The target was the polymerase nucleotidyl transferase domain-containing protein from Rhodopseudomonas palustris.

Target sequence: MLSDPPAVVKPSDALAAHHDRLDAILATFGMTRPRLFGSVARGEDAPGSDLDLLVDAAPGTSLYDFARAEQALERVLGCRVEIVTAGLLAPDVAARIEADLVPLR

Starting binder sequence: MTEEEKEEALEALRRMFAEIIDRLERSGLPEEEKRSLRELFERHFRQILDAVDNGEESVEIAARAIRKMERILDRYIERFRRR

The predicted pose of the binder on its target:
């Protein structure tokens, strides 16, 4: 028996339960305007899917800041989280994500 | 963490990074994109190693940050596979 056997949740369900805490947590890492992309934004997420978020990040935000933020959100949501900002992506990749964005509300 | 445990952790982080760089170089991405990603990854990797070595960051978070480089690379590569 593992310590967390049925912890695989559908990210959209986790958001419905906890979305009001995300802005505050992200703000502690200098991150604002979380917006959904990927399977959750398309309404296609399943248990075990990632929660994919695009954020605006303060200048100088490092990959370990993103890693800390992801871990903090995962602790609250119970699902894997990936956080990106446009500066970490090729412009055409960022543009495709921008086309699929859905607000968290 | 003992000095021996820290040295082993740093070596493991370097090995993870080397594998990501090897994947990048063999990826088939345009050379300009490879150069840009290499510079990005090397800069952040140096920061990650310094933070662990100085005791400013946990090995767990450092490893996650390095794996994020791999996820970034995956997004670049997947763009070309879907064409």
């Amino acid at each position: 028996m593992l310590s967390d056997p049925p912890a695989v949740v559908k990210p959209s369900d986790a958001l419905a339960a906890h979305h009001d805490r995300l802005d505050a947590i992200l703000a502690t890492f200098g991150m604002t305007r979380p917006r959904l992309f990927g399977s959750v934004a398309r309404g296609e997420d399943a248990p075990g899917s990632d929660l994919d978020l695009l954020v605006d990040a303060a200048p100088g935000t490092s990959l370990y800041d993103f890693a800390r933020a992801e871990q903090a959100l995962e602790r609250v949501l119970g699902c894997r989280v990936e956080i990106v900002t446009a500066g970490l992506l090729a412009p055409d990749v960022a543009a495709r994500i921008e086309a699929d964005l859905v607000p968290l509300r | 963490m003992t000095e021996e445990e820290k040295e082993e952790a740093l070596e493991a982080l370097r090995r993870m990074f080397a594998e990501i760089i090897d994947r990048l170089e063999r990826s088939g991405l345009p050379e300009e994109e490879k150069r840009s990603l290499r510079e990005l990854f090397e800069r952040h990797f140096r920061q990650i190693l310094d933070a662990v070595d100085n005791g400013e960051e946990s090995v767990e978070i450092a490893a996650r940050a390095i794996r994020k480089m791999e996820r970034i690379l995956d997004r670049y590569i997947e763009r070309f596979r879907r064409r």

All structures and outcomes here were computed predictions, not measurements.

The first candidate changed Ala65 to Pro and Arg79 to Lys in helix 3 of the starting binder, its parent. Ala65 had rested against target Leu63 and Tyr64, while Arg79 touched target Val93 and paired with Asp92. Against the parent, the variant ranked far lower for predicted binding. No reliable pose emerged, plausibly because proline disrupted the helix.

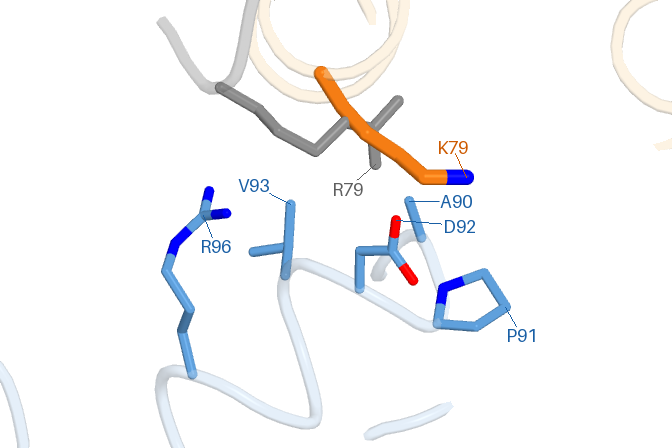
Arg79 to Lys near target Asp92 and Val93, with the old side chain gray, the new one orange and target residues blue. The close-ups each come from a single predicted structure, whose polar contacts are dashed; only those that persist from model to model count as bonds in the text.

The next candidate changed Arg64 to Ile. The arginine had touched target Ala67, formed salt bridges with Glu70 and Glu74, and hydrogen-bonded to the Val81 backbone. In the model, the change appeared to compromise binding. Isoleucine kept only the Ala67 contact, and new packing elsewhere on target Leu88 and Tyr64 apparently could not replace the polar bonds.

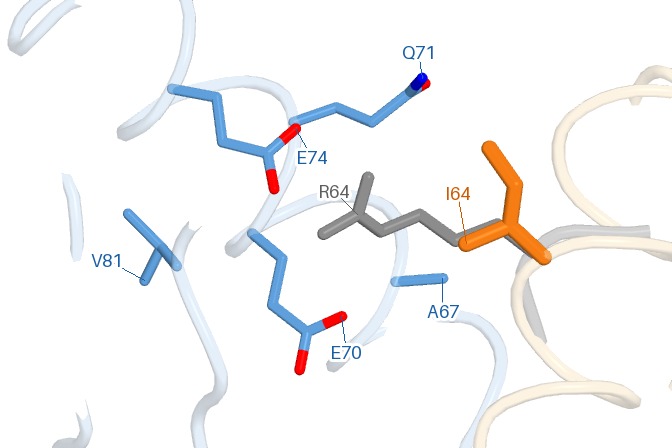
Arg64 to Ile near target Ala67, Glu70 and Glu74.

His44 to Tyr came with Ala65 to Lys. His44, in helix 2, had touched target Ser62 and Leu63 and hydrogen-bonded to the backbone of Leu63, which Ala65 also contacted. Predicted binding deteriorated sharply versus the parent. The binder had no dependable placement, perhaps because larger side chains crowded target Leu63.

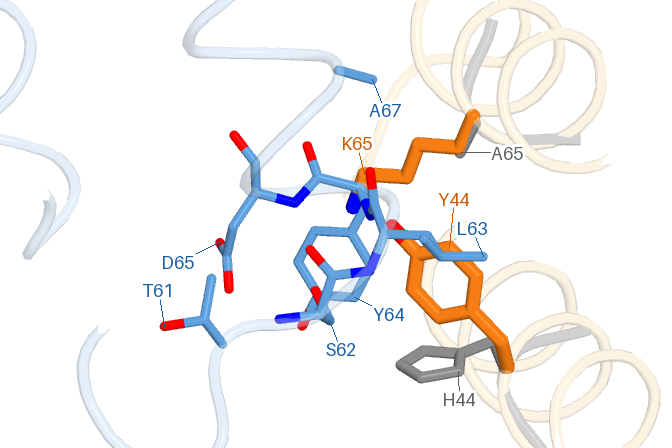
His44 to Tyr and Ala65 to Lys, laid onto the parent's pose near target Ser62, Leu63 and Tyr64.

Ile72 to Lys was paired with Arg75 to His. Ile72 had contacted target Leu88, while Arg75 lay against target Phe37 and bridged to Asp52 and Glu82. The variant was predicted to engage the target far less strongly than the parent did. Its pose was uncertain; a charge beside leucine or lost salt bridges could have been responsible.

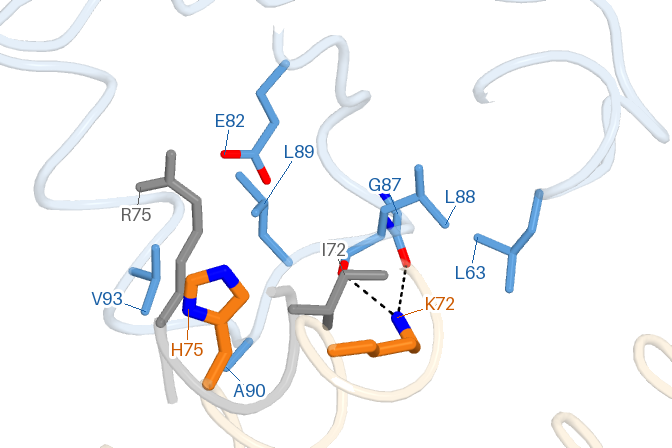
Ile72 to Lys and Arg75 to His near target Glu82 and Leu88.

Ala65 to Tyr and Arg71 to Tyr followed. Ala65 had faced target Leu63 and Tyr64, and Arg71 had paired with target Glu82 near the like-charged Arg80. Calculations indicated that the changes strongly disfavored complex formation. No convincing complex remained, possibly because a ring could not fit the alanine's space.

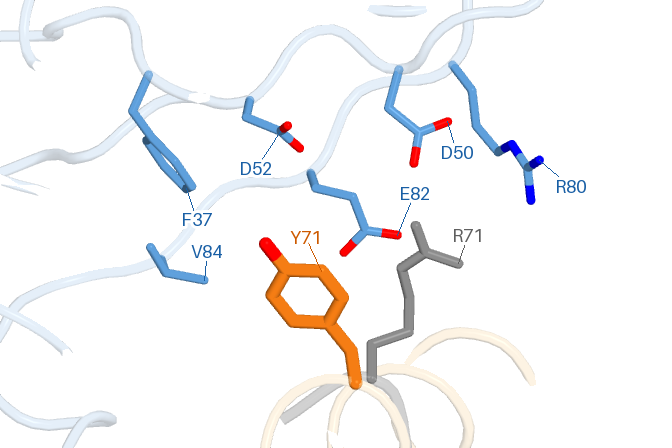
Arg71 to Tyr near target Arg80 and Glu82.

Met69 to Leu altered a helix 3 residue lying against target Leu63. Introduced into the parent, it greatly loosened predicted binding. Leucine still touched Leu63, and binder Ile48 gained a backbone hydrogen bond to target Tyr64, but binder His44, Arg64 and Ile72 lost contacts with target Ser62, Val81 and Leu88, respectively. The branched side chain may have shifted how the helices sat.

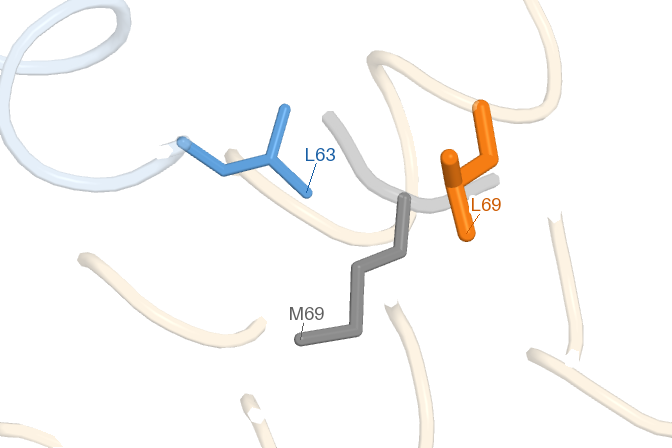
Met69 to Leu beside target Leu63.

Arg75 to His was next combined with Tyr76 to Ser. Arg75 had engaged target Phe37, Asp52 and Glu82; Tyr76 had covered target Leu89 and Ala90, hydrogen-bonding to the latter's backbone. The candidate ranked about level with the parent for predicted binding and was not kept. His75 hydrogen-bonded to target Glu82 and touched Leu89, while Ser76 only grazed target Ala90 and Val93. The histidine's contacts may have offset the losses.

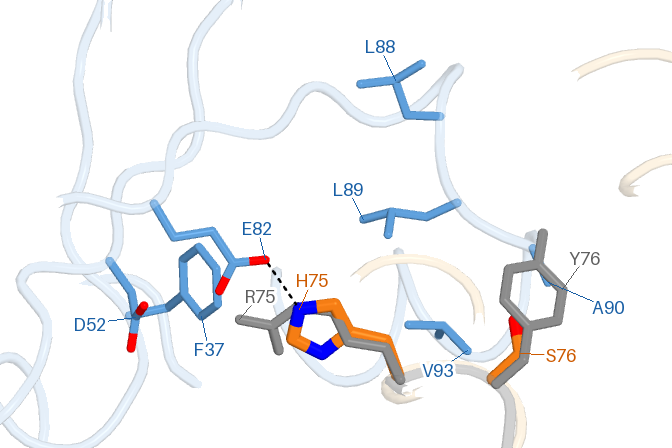
Arg75 to His and Tyr76 to Ser near target Glu82, Leu89 and Ala90.

Ile61 to Gln accompanied Tyr76 to Leu. Ile61, in helix 3, had leaned on target Arg68 and Gln71, and Tyr76 on target Leu89 and Ala90. In the model, the pair appeared to compromise binding severely. No trustworthy pose resulted. Since serine had been tolerated at position 76, suspicion fell more on the longer, polar glutamine.

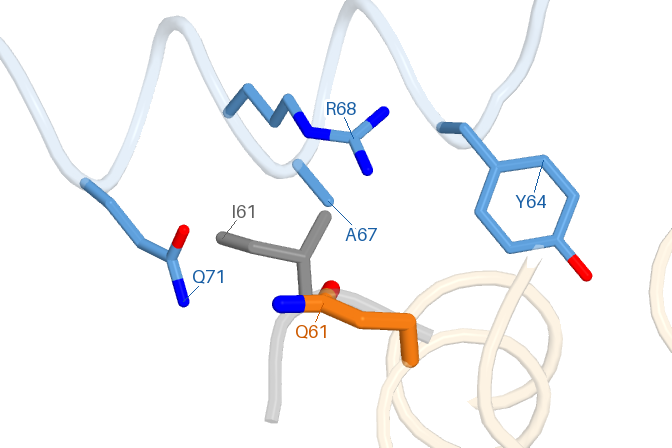
Ile61 to Gln near target Arg68 and Gln71.

Arg64 to Met and Arg75 to Tyr replaced the partners of target Glu70 and Glu74, and of target Asp52 and Glu82, respectively. Computed binding fell steeply versus the parent. The binder could not be placed reliably, probably because two acidic patches lost positive partners at once.

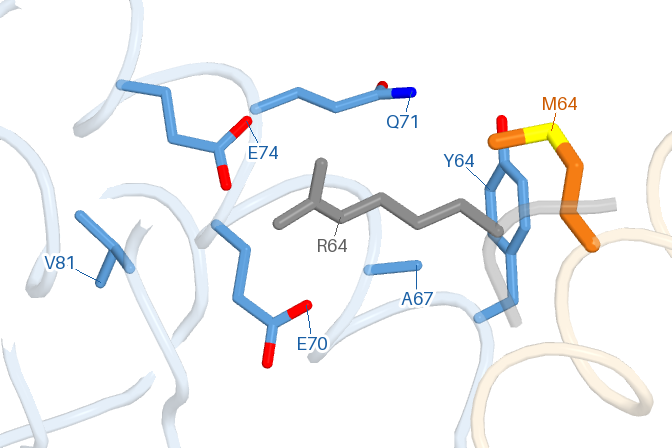
Arg64 to Met near target Glu70 and Glu74.

Lys68 to Arg was tried alone. From helix 3, the lysine had touched target Leu63 and Phe66, paired with Glu70 and hydrogen-bonded to the Ile83 backbone. The variant was expected to engage the target much more weakly than the parent. It found no clear pose despite keeping the charge, suggesting that arginine's broad tip did not fit where lysine's compact amine had.

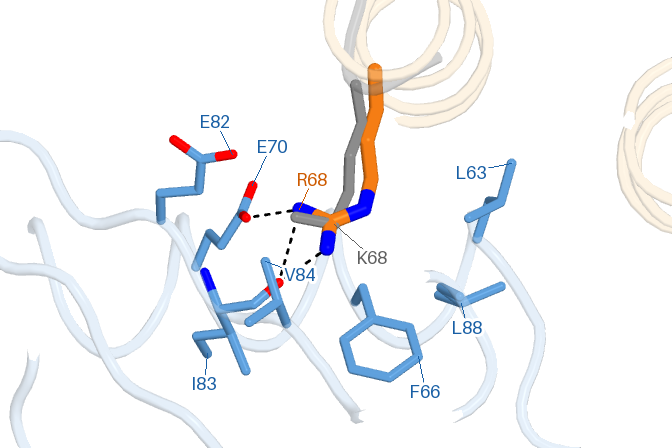
Lys68 to Arg near target Phe66, Glu70 and Ile83.

Arg64 to Thr was joined by Arg71 to Lys. Arg64 had bridged to target Glu70 and Glu74, and Arg71 to target Glu82. Calculations indicated that the pair heavily disfavored complex formation. The pose was unresolved, but short, neutral threonine presumably could not replace the Arg64 salt bridges.

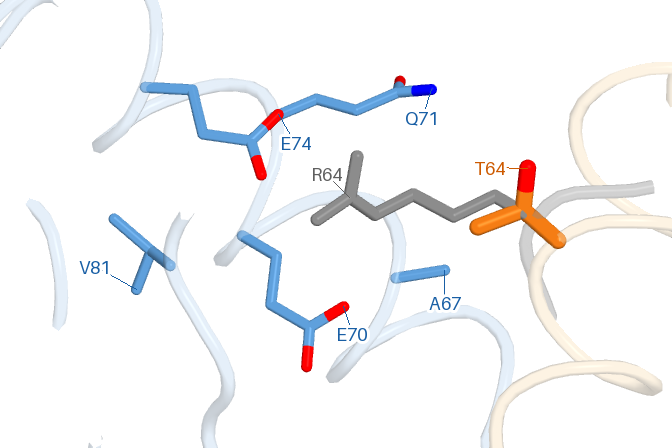
Arg64 to Thr near target Glu70, Glu74 and Val81.

Ala51 to Ile changed a helix 2 residue that had made no consistent contact with the target. Built into the parent, it greatly tightened predicted binding, and this candidate became the parent. Ile51 reached target Tyr64, as did binder Ala62, and binder Ile61 gained target Ala67, although binder Glu57 lost its salt bridge to target Arg68. The larger hydrophobic side chain likely helped bury the tyrosine ring.

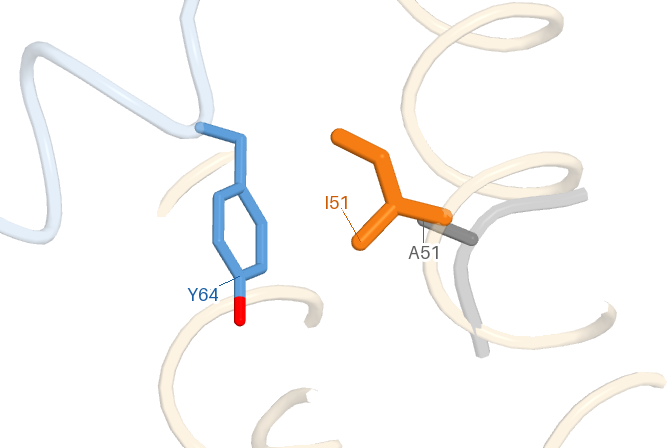
Ala51 to Ile beside target Tyr64.

Ser58 to Ala altered a loop residue that had shared a backbone hydrogen bond with target Tyr64. Against the new parent, it ranked about equally for predicted binding and was not retained. Ala58 lay against the tyrosine while binder Ala62 lost that contact, apparently an even trade.

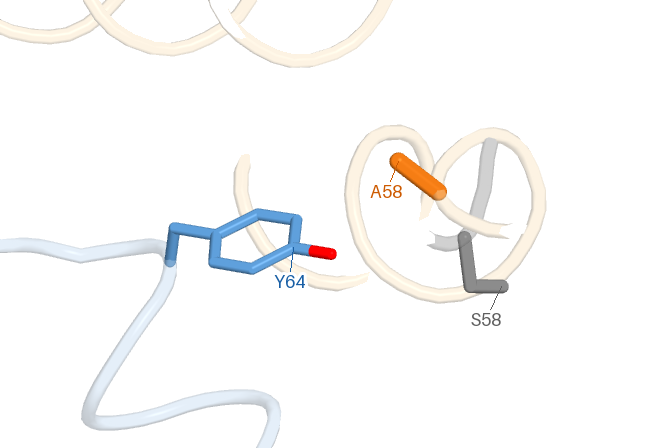
Ser58 to Ala beside target Tyr64.

Arg64 to Tyr was tested with Met69 to Val. Arg64 had paired with target Glu70 and Glu74, and Met69 had touched target Leu63. As modelled, the changes appeared to weaken binding greatly. No credible pose remained. Lost charge and added branching may both have contributed, as the earlier single changes suggested.

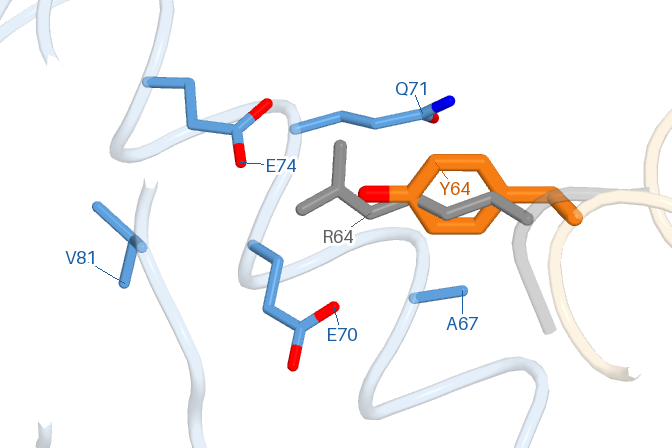
Arg64 to Tyr near target Glu70 and Glu74.

Leu40 to Met came with Ala65 to Tyr. Leu40, in helix 2, had only brushed target Leu88, while Ala65 sat against target Leu63. Predicted binding dropped far below the parent's. Placement was uncertain, as in every candidate replacing Ala65, which suggested limited room there, although that position was never changed alone.

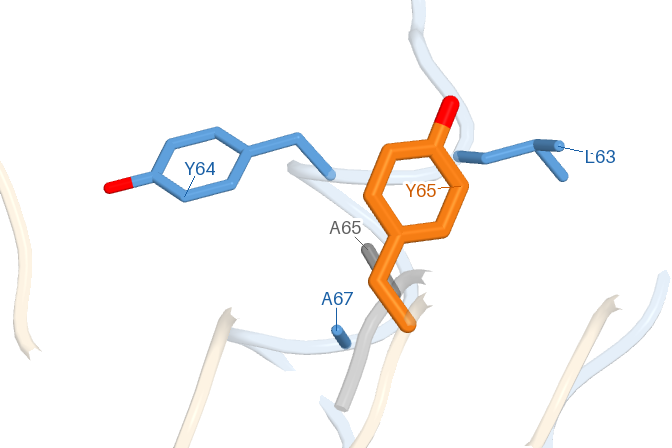
Ala65 to Tyr near target Leu63, Tyr64 and Ala67.

Arg71 to Asn was combined with Ile72 to Leu. In this parent, Arg71 had bridged to target Glu70 and Glu82, and Ile72 had touched target Leu88. The variant was predicted to engage the target less strongly than the parent did. Asn71 scarcely reached target Glu82, and Leu72 only skimmed target Leu63, Val84, Leu88 and Leu89. Lost salt bridges and looser packing probably outweighed a new contact between binder Gln47 and target Ser62.

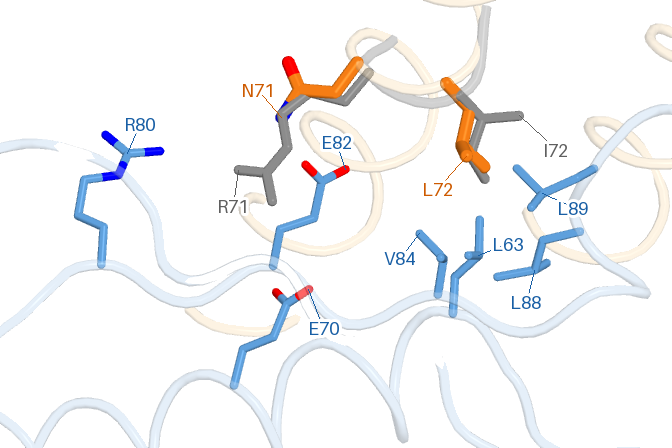
Arg71 to Asn and Ile72 to Leu near target Glu70, Glu82 and Leu88.

His44 to Arg accompanied Arg79 to Leu. His44 had contacted target Ser62 and Leu63, and Arg79 target Asp92 and Val93. Calculations indicated that complex formation was strongly disfavored. No reliable pose was found; arginine may have been unable to reproduce the histidine's fit against the target backbone.

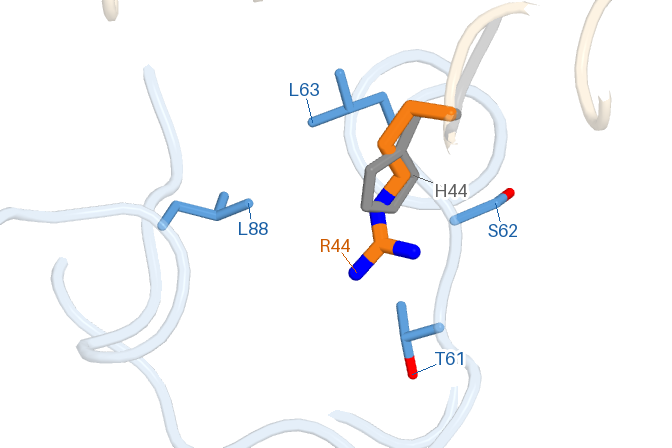
His44 to Arg, laid onto the parent's pose near target Ser62 and Leu63.

Ile61 to Thr was paired with Arg79 to Ala. Ile61 had touched target Tyr64, Ala67, Arg68 and Gln71, and Arg79 had engaged target Asp92 and Val93. Introduced into the parent, the changes tightened predicted binding and were kept. Thr61 preserved the packing and added a hydrogen bond to target Gln71. Ala79 made little contact, but binder Arg83 took over the salt bridge to target Asp92. Binder Ala65 regained target Tyr64, while binder Lys68 lost a bridge to target Glu82. The new polar bonds may explain the gain, though neither change was isolated.

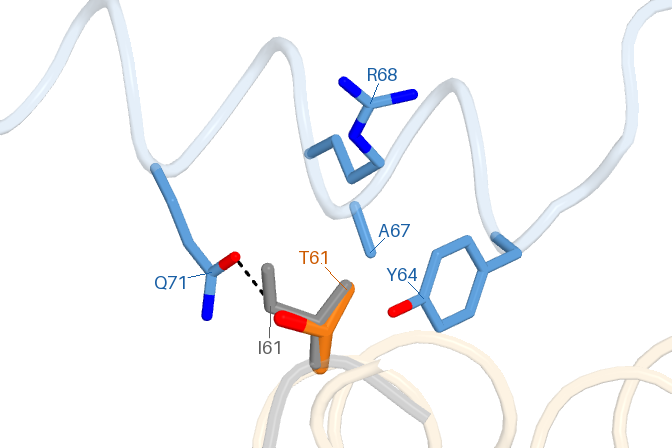
Ile61 to Thr near target Tyr64, Ala67, Arg68 and Gln71.

The best design carried Ala51 to Ile, Ile61 to Thr and Arg79 to Ala. Its interface was modelled with confidence, and it ranked far above the start for predicted binding.

Final binder sequence: MTEEEKEEALEALRRMFAEIIDRLERSGLPEEEKRSLRELFERHFRQILDIVDNGEESVETAARAIRKMERILDRYIEAFRRR

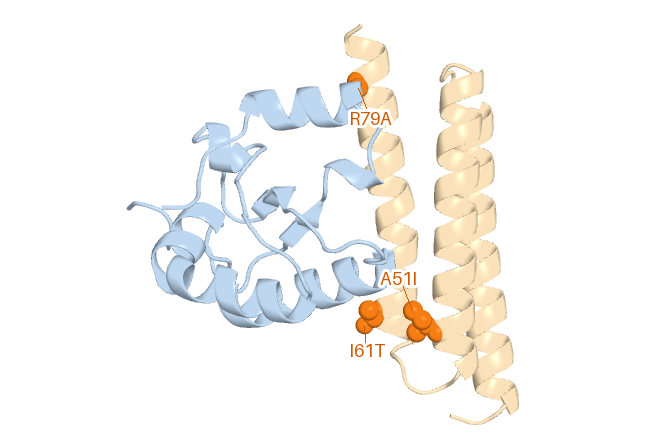
The final complex, with the target pale blue, the binder pale orange and side chains differing from the start as orange spheres.

The predictions favored hydrophobic cover for target Leu63 and Tyr64, supplied by binder Ile51, an unbranched Met69 and probably a small Ala65. They also favored positive charges facing target Glu70, Glu74 and Glu82: arginine at binder position 64, lysine rather than arginine at 68 and, less certainly, arginine at 71. Paired changes pointed to histidine at binder position 44 and a compact side chain such as threonine at 61, while positions 58, 75, 76 and 79 tolerated some substitutions. The changes to avoid were neutralizing binder Arg64, enlarging Lys68, introducing branching at 69 and, probably, placing proline or bulk at 65.